The target is a DNA-binding GntR family transcriptional regulator from Streptosporangiaceae, possibly just one domain of it.

Target sequence: MRDIADLLRIAVDIPLVVRRHLVVLDGHPAATADSYIPAHLVEGTRIARPEKIPGGVHAALAEILGAPLTRAVETLVARMPTLVETETLQLLPGTPVVELVRTIHAGDRPVEVTAWLFDASRHRFVYDVPMD

Starting minibinder: SFIEFDVPPKDIEIQIKDVEIDGKTYDAIITVTEEKDENNNDILVVKIILIDKETGEETKVGPFPFMGLKPGPVKIIIDINLN

This is the structural model for those sequences.
């Protein structure tokens, strides 16, 4: 597990806004997604309010910052779930999870961390990586 | 629908009245616990009980573990879907 403040390059006491979504497929939980953002970047905006964000958090963040999100750094870890994660995702015994932590940058500045937890039995990860 | 709350620096119970979720009104009891996972990492665990204002029926929502989160000023916004 990573320290969110380190990934965002902020002090540990800097206020955050965290948005949590549960992904449901065919009536069953399949993943959780948490978006961690330094509060000062989004204060007074729809990101800091309890409402849907049309187009998603990342598009809204780029609009609010007036800058494109240009780089992502991802770490993926396959592991067995904790007890609480098993409850959250209603996992059958022996079901592994994939933890995906993505740090989103505007230019060189980290502005958002997305922490995903996937039921690994229900997800395939596909990357189209440019060569050159 | 969404529920939002601010996390203070220690284990607490938060009560929020008249929360609207999917067109219904509830009272919410939110428990926030600082825990260690099996790998000794700090996590916050949020548990929510929704109490239907009309019927008194209780619905448990969660638990919601948040990885890598430490005590400190945090506003948490959770997308809740009861149906």
């Amino acid at each position: 597990m990573r320290d969110i403040a380190d990934l965002l390059r902020i002090a540990v006491d800097i206020p955050l806004v965290v948005r949590r979504h549960l992904v449901v497929l065919d009536g069953h939980p399949a993943a959780t997604a948490d978006s961690y953002i330094p509060a000062h970047l989004v204060e007074g905006t729809r990101i800091a309010r309890p409402e849907k964000i049309p187009g998603g958090v990342h598009a809204a963040l780029a609009e609010i910052l007036g800058a494109p999100l240009t780089r992502a750094v991802e770490t993926l870890v396959a592991r067995m779930p904790t007890l609480v994660e098993t409850e959250t995702l209603q996992l059958l015994p022996g079901t592994p999870v994939v933890e995906l932590v993505r740090t989103i940058h505007a230019g060189d500045r980290p502005v958002e961390v997305t922490a995903w937890l996937f039921d690994a039995s229900r997800h395939r990860f596909v990357y189209d990586v440019p060569m050159d | 629908s969404f529920i939002e709350f601010d996390v203070p620096p220690k284990d607490i119970e938060i009560q929020i009245k008249d929360v609207e979720i999917d067109g219904k009104t509830y009272d919410a009891i939110i428990t926030v616990t600082e825990e260690k996972d099996e790998n000794n990492n700090d996590i916050l665990v949020v548990k929510i009980i929704l109490i239907d204002k009309e019927t008194g029926e209780e619905t448990k929502v969660g638990p919601f573990p948040f990885m890598g989160l430490k005590p400190g000023p945090v506003k948490i916004i959770i997308d809740i879907n009861l149906n």

Every structure and binding outcome here is computed rather than measured.

## Round 1

What do the binder mutations F66N and I78W do to the starting design?

Result: They are predicted to diminish binding sharply. F66, on binder strand 6, originally packs against target V18, R20 and D34, while I78, on strand 7, meets target R20. Polar asparagine may cover that patch poorly, or tryptophan may crowd it, but the variant has no reliable pose to check. Both are dropped.

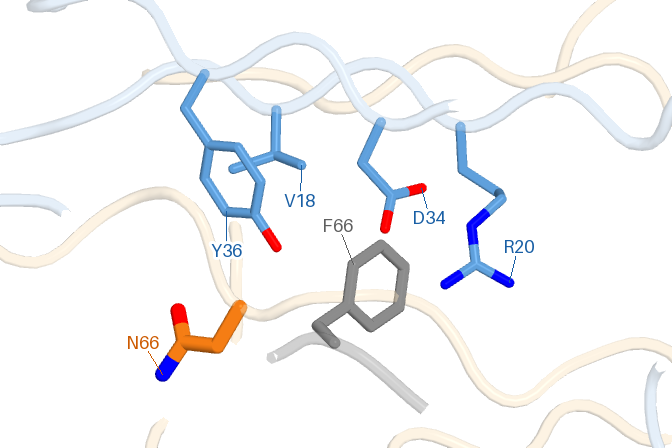
F66N, overlaid on the earlier pose, near target V18, R20, D34 and Y36, with the old side chain gray, the new one orange and target residues blue. Only one of the repeated predictions is pictured each time, with dashes for its possible hydrogen bonds; the text counts only contacts that most of the models share.

## Round 2

How does the starting design take P65Y with F66I?

Result: Predicted binding is greatly reduced. Binder P65 rests against target V84 and T88, and its backbone hydrogen-bonds to target R20. Tyrosine loses proline's backbone constraint and isoleucine loses F66's flat ring. Either could matter, as the new placement is uncertain.

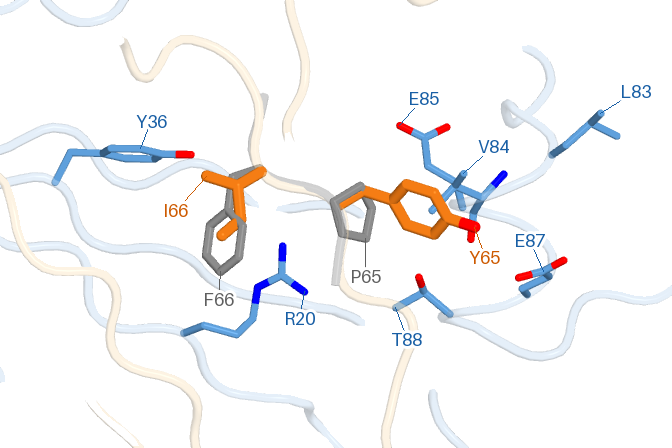
P65Y and F66I, overlaid on the earlier pose, near target R20, Y36, V84 and T88.

## Round 3

What about D37N with F66W?

Result: Predicted binding is reduced. Binder D37, on strand 3, loses its charge where it meets target T82. Tryptophan keeps position 66 aromatic but may be too large, though no dependable pose confirms this.

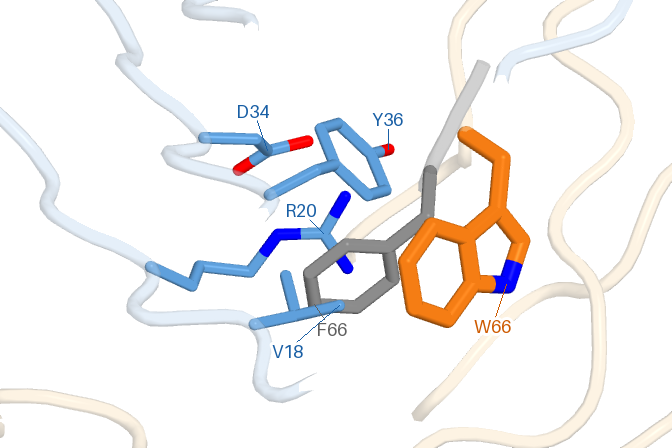
F66W beside target V18, R20, D34 and Y36.

## Round 4

How do V74I and I77V fare on strand 7?

Result: These modest swaps are predicted to diminish binding greatly, and leave the pose unsettled. Binder V74 touches target V18. I77 pairs its backbone with target V18 and R20 and nestles against R19, A48, R49 and P50. Valine may underfill that space, or the extra bulk at 74 may interfere.

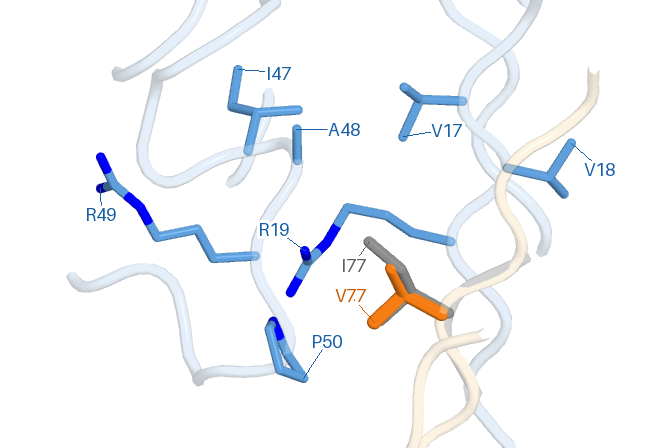
I77V among target V18, R19, A48, R49 and P50.

## Round 5

What happens with I43V, F66W and G68F?

Result: Predicted binding is heavily reduced, with no trustworthy docking. Binder I43 has no lasting target contact, and G68 only grazes target R2 and I4. Large rings at 66 and 68 could crowd the interface or distort the binder's loop.

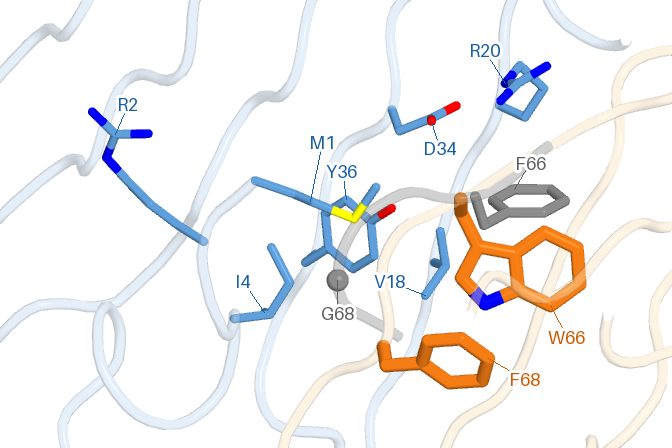
F66W and G68F, overlaid on the earlier pose, near target R2, I4, V18, R20 and Y36.

## Round 6

What comes of E4K with P65L?

Result: The pair is predicted to diminish binding severely. Binder E4 lies against target P50, and lysine reverses its charge near target R49. Leucine gives up proline's compact ring against target V84 and T88. Repulsion and poor fit are both plausible, but the complex is too uncertain to tell.

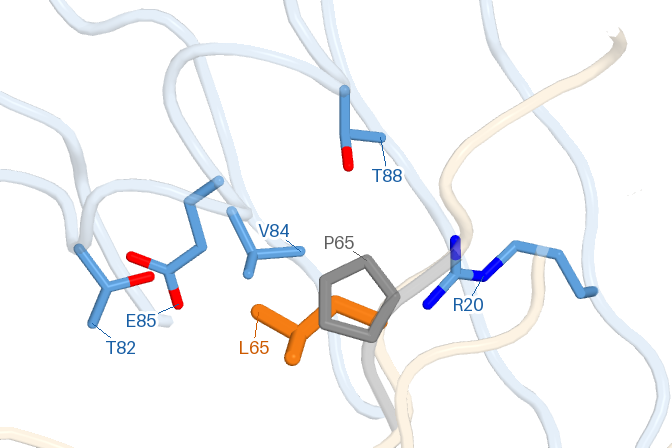
P65L, overlaid on the earlier pose, near target R20, V84, E85 and T88.

## Round 7

How do F2E, P63R and M67I act together?

Result: Predicted binding is much reduced, and no clear pose emerges. In the starting binder, F2 covers target P50, E51 and K52, P63 meets V84 and E87, and M67 touches E99. Replacing the rings at 2 and 63 with charged groups probably sacrifices nonpolar packing.

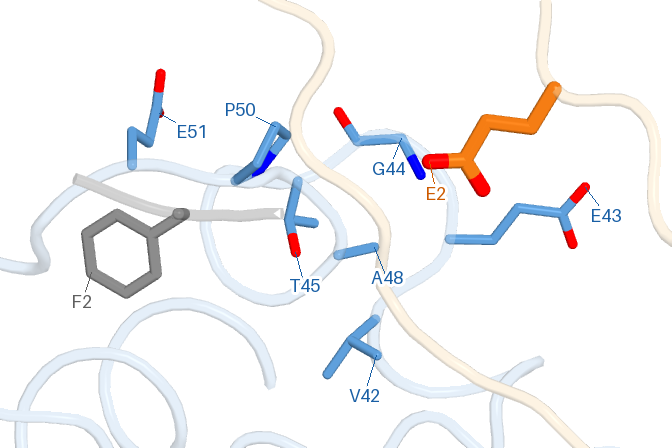
F2E, overlaid on the earlier pose, near target A48, P50 and E51.

## Round 8

What is the effect of F2D with E38D?

Result: Predicted binding is steeply reduced. Aspartate can hardly cover target P50 as F2 does. Binder loop residue E38 touches target T82 and hydrogen-bonds to the L83 backbone, which a shorter acid may not reach. Without a firm pose, both explanations are tentative.

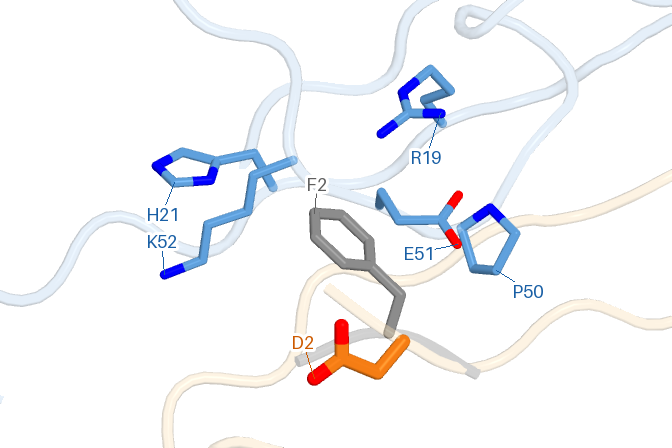
F2D near target P50, E51 and K52.

## Round 9

And if E38D is paired with P65Y?

Result: This is predicted to diminish binding, though less severely than the earlier pairings containing either mutation. The pose is again doubtful. Tyrosine may fit poorly against target V84 and T88, but its effect cannot be separated from E38D's.

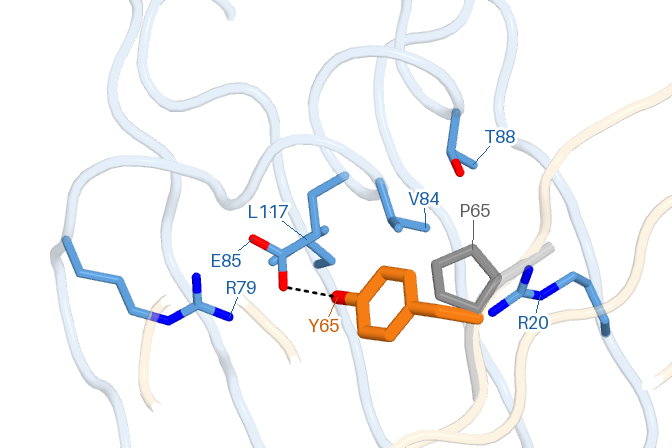
P65Y near target R20, V84, E85 and T88.

## Round 10

What follows from F2D with F64N?

Result: Predicted binding is drastically reduced, with no convincing placement. Small polar groups replace binder F2, on target P50, and F64, on target R20, presumably removing useful packing. The starting design remains the best design so far.

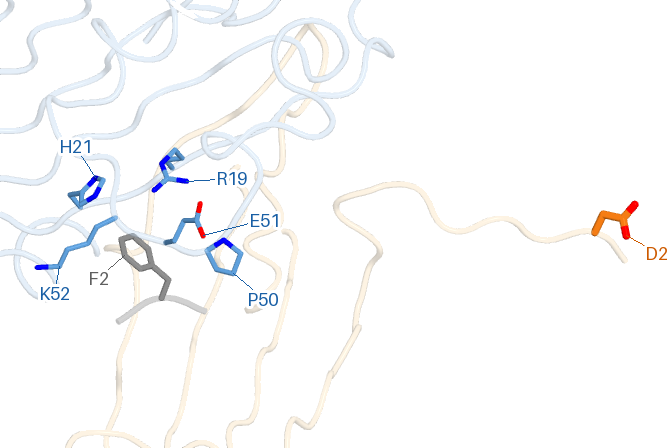
F2D, overlaid on the earlier pose, near target P50, E51 and K52.

## Round 11

How does the binder respond to E4M and M67S?

Result: Predicted binding is improved, and both mutations are kept. Binder M4 packs on target R49 as well as P50, perhaps because methionine suits their hydrocarbon portions. S67 gives up M67's packing on target E99 and backbone hydrogen bond to Y36, but neighboring G68 gains a backbone bond to target I4. Binder P73 also reaches target D13, while E38 loses its contacts. Neither mutation can be credited alone.

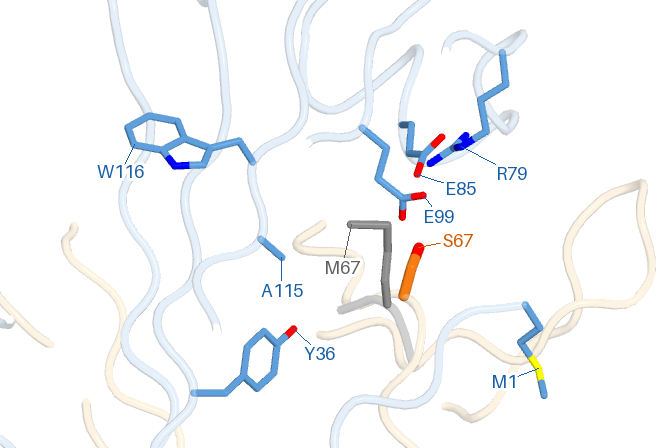
M67S near target Y36, E85 and E99.

## Round 12

What do T25K and N41K do to the best design so far?

Result: They are predicted to boost binding and are carried forward. Binder position 25 makes no steady target contact either way, and K41 only brushes target M1, which N41 packs against. The contacts do not explain the gain.

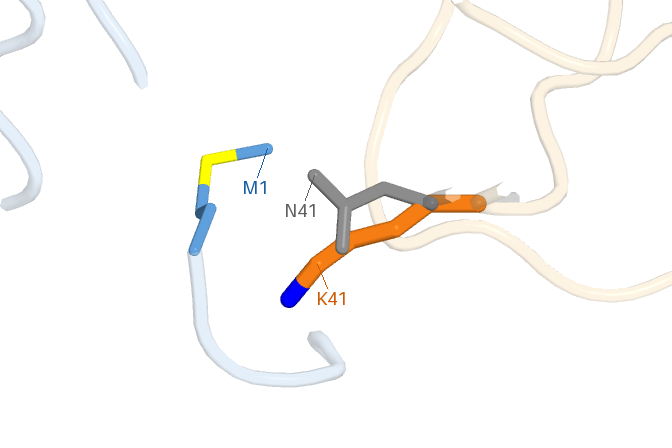
N41K beside target M1.

## Round 13

What changes with F2Y, F64W and K70E?

Result: Predicted binding is strongly reduced, so the trio is discarded. Binder Y2 adds contact with target H21, and W64 with L22. However, E70 loses K70's salt bridge to target D3, and the G68 bond to target I4 disappears. The charge reversal may be responsible, or the larger rings may shift the binder.

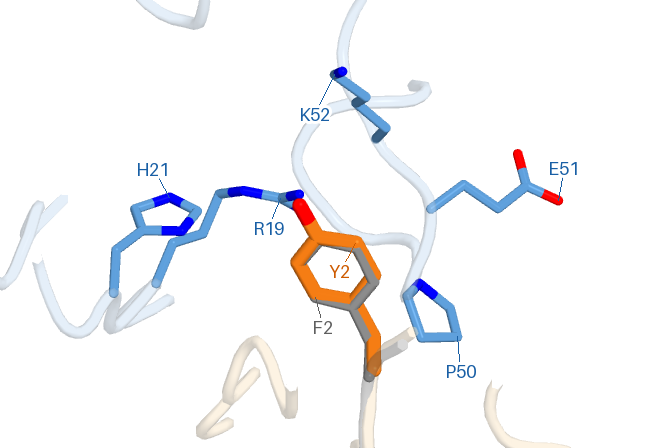
F2Y near target H21, P50, E51 and K52.

## Round 14

How do P8G, I12T and E35K fare?

Result: They are predicted to boost binding greatly, giving a new best design so far. Binder loop positions 8 and 12 have no steady target contact, and 35 only skims target V84, before and after. Binder V74 now packs on target L16, and K75 on V17. The mutations may help strand 7 settle, though their own contacts offer no explanation.

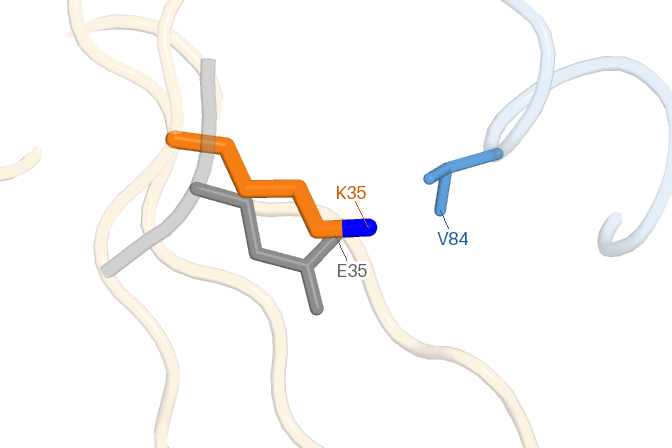
E35K beside target V84.

## Round 15

What does F66I do alongside P73E?

Result: Predicted binding is sharply reduced, and neither is kept. Binder I66 touches target Y36 instead of V18, R20 and D34. E73 retains the backbone bond to target L16 and packing on P15, but loses D13, whose negative charge may repel it. The G68 bond to target I4 also goes.

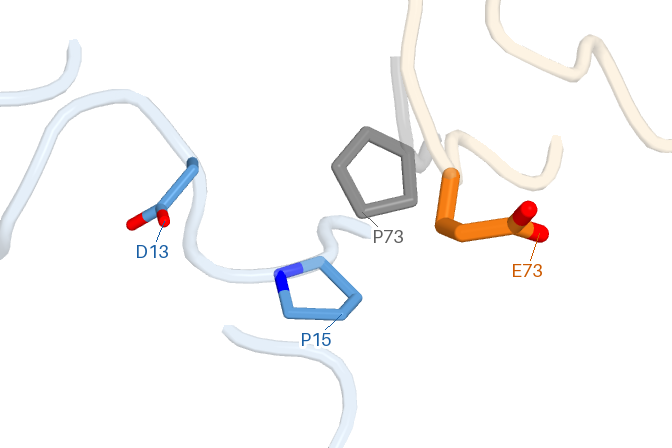
P73E near target D13 and P15.

## Round 16

What about F66L with L69A?

Result: The pair is predicted to diminish binding and is set aside. Binder L66 keeps target V18 but loses R20 and D34, and A69 no longer reaches target Y36. Both smaller side chains seem to leave target surface uncovered.

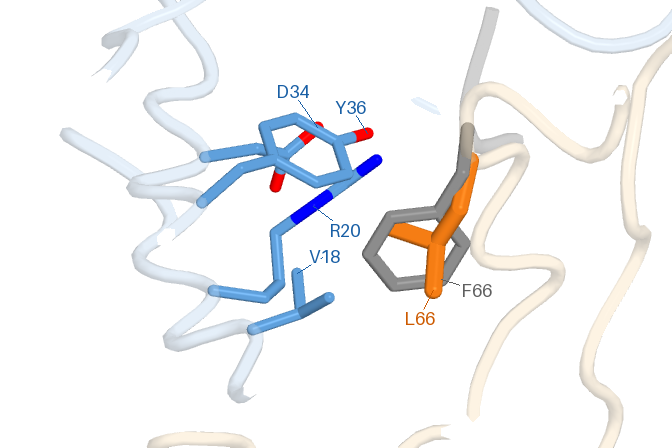
F66L near target V18, R20, D34 and Y36.

## The final design

The best design overall comes from round 14 and carries E4M, P8G, I12T, T25K, E35K, N41K and M67S. Its predicted binding is greatly improved over the start, with a confidently modelled interface.

Final sequence: SFIMFDVGPKDTEIQIKDVEIDGKKYDAIITVTEKKDENNKDILVVKIILIDKETGEETKVGPFPFSGLKPGPVKIIIDINLN

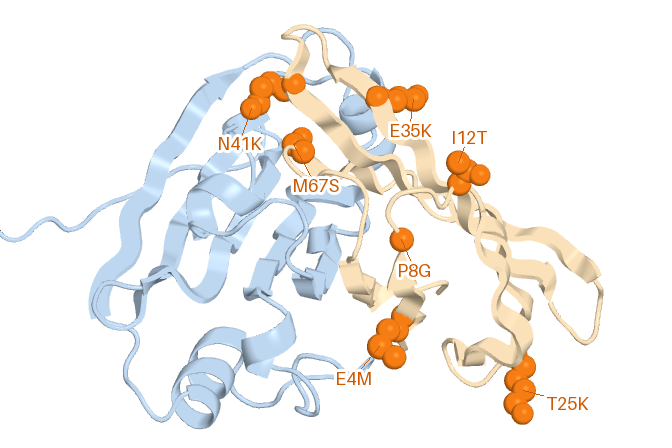
The final complex, with the target pale blue, the binder pale orange and side chains that differ from the start as orange spheres.

## What does this target want from a binder?

The predictions favor a binder strand that pairs with the target's strand at L16, V18 and R20, through the backbones of binder P73, K75, I77 and D79. Around it they favor nonpolar side chains: F2, M4 and I77 at target P50, P63 and P65 against the helix bearing target V84 and T88, and L69 on target Y36. Phenylalanine at binder 66 spans target V18, R20 and D34, and every variant replacing it fares worse. Small, flexible S67 and G68 accompany a backbone bond to target I4.

The predictions argue against acids at binder 2, 70 or 73, bulk at 65 or 68, and shorter side chains at 69 or 77. Mutations always come in groups here, so these preferences are inferences. Positions with little target contact also deserve attention, since the largest predicted gain comes from changing them.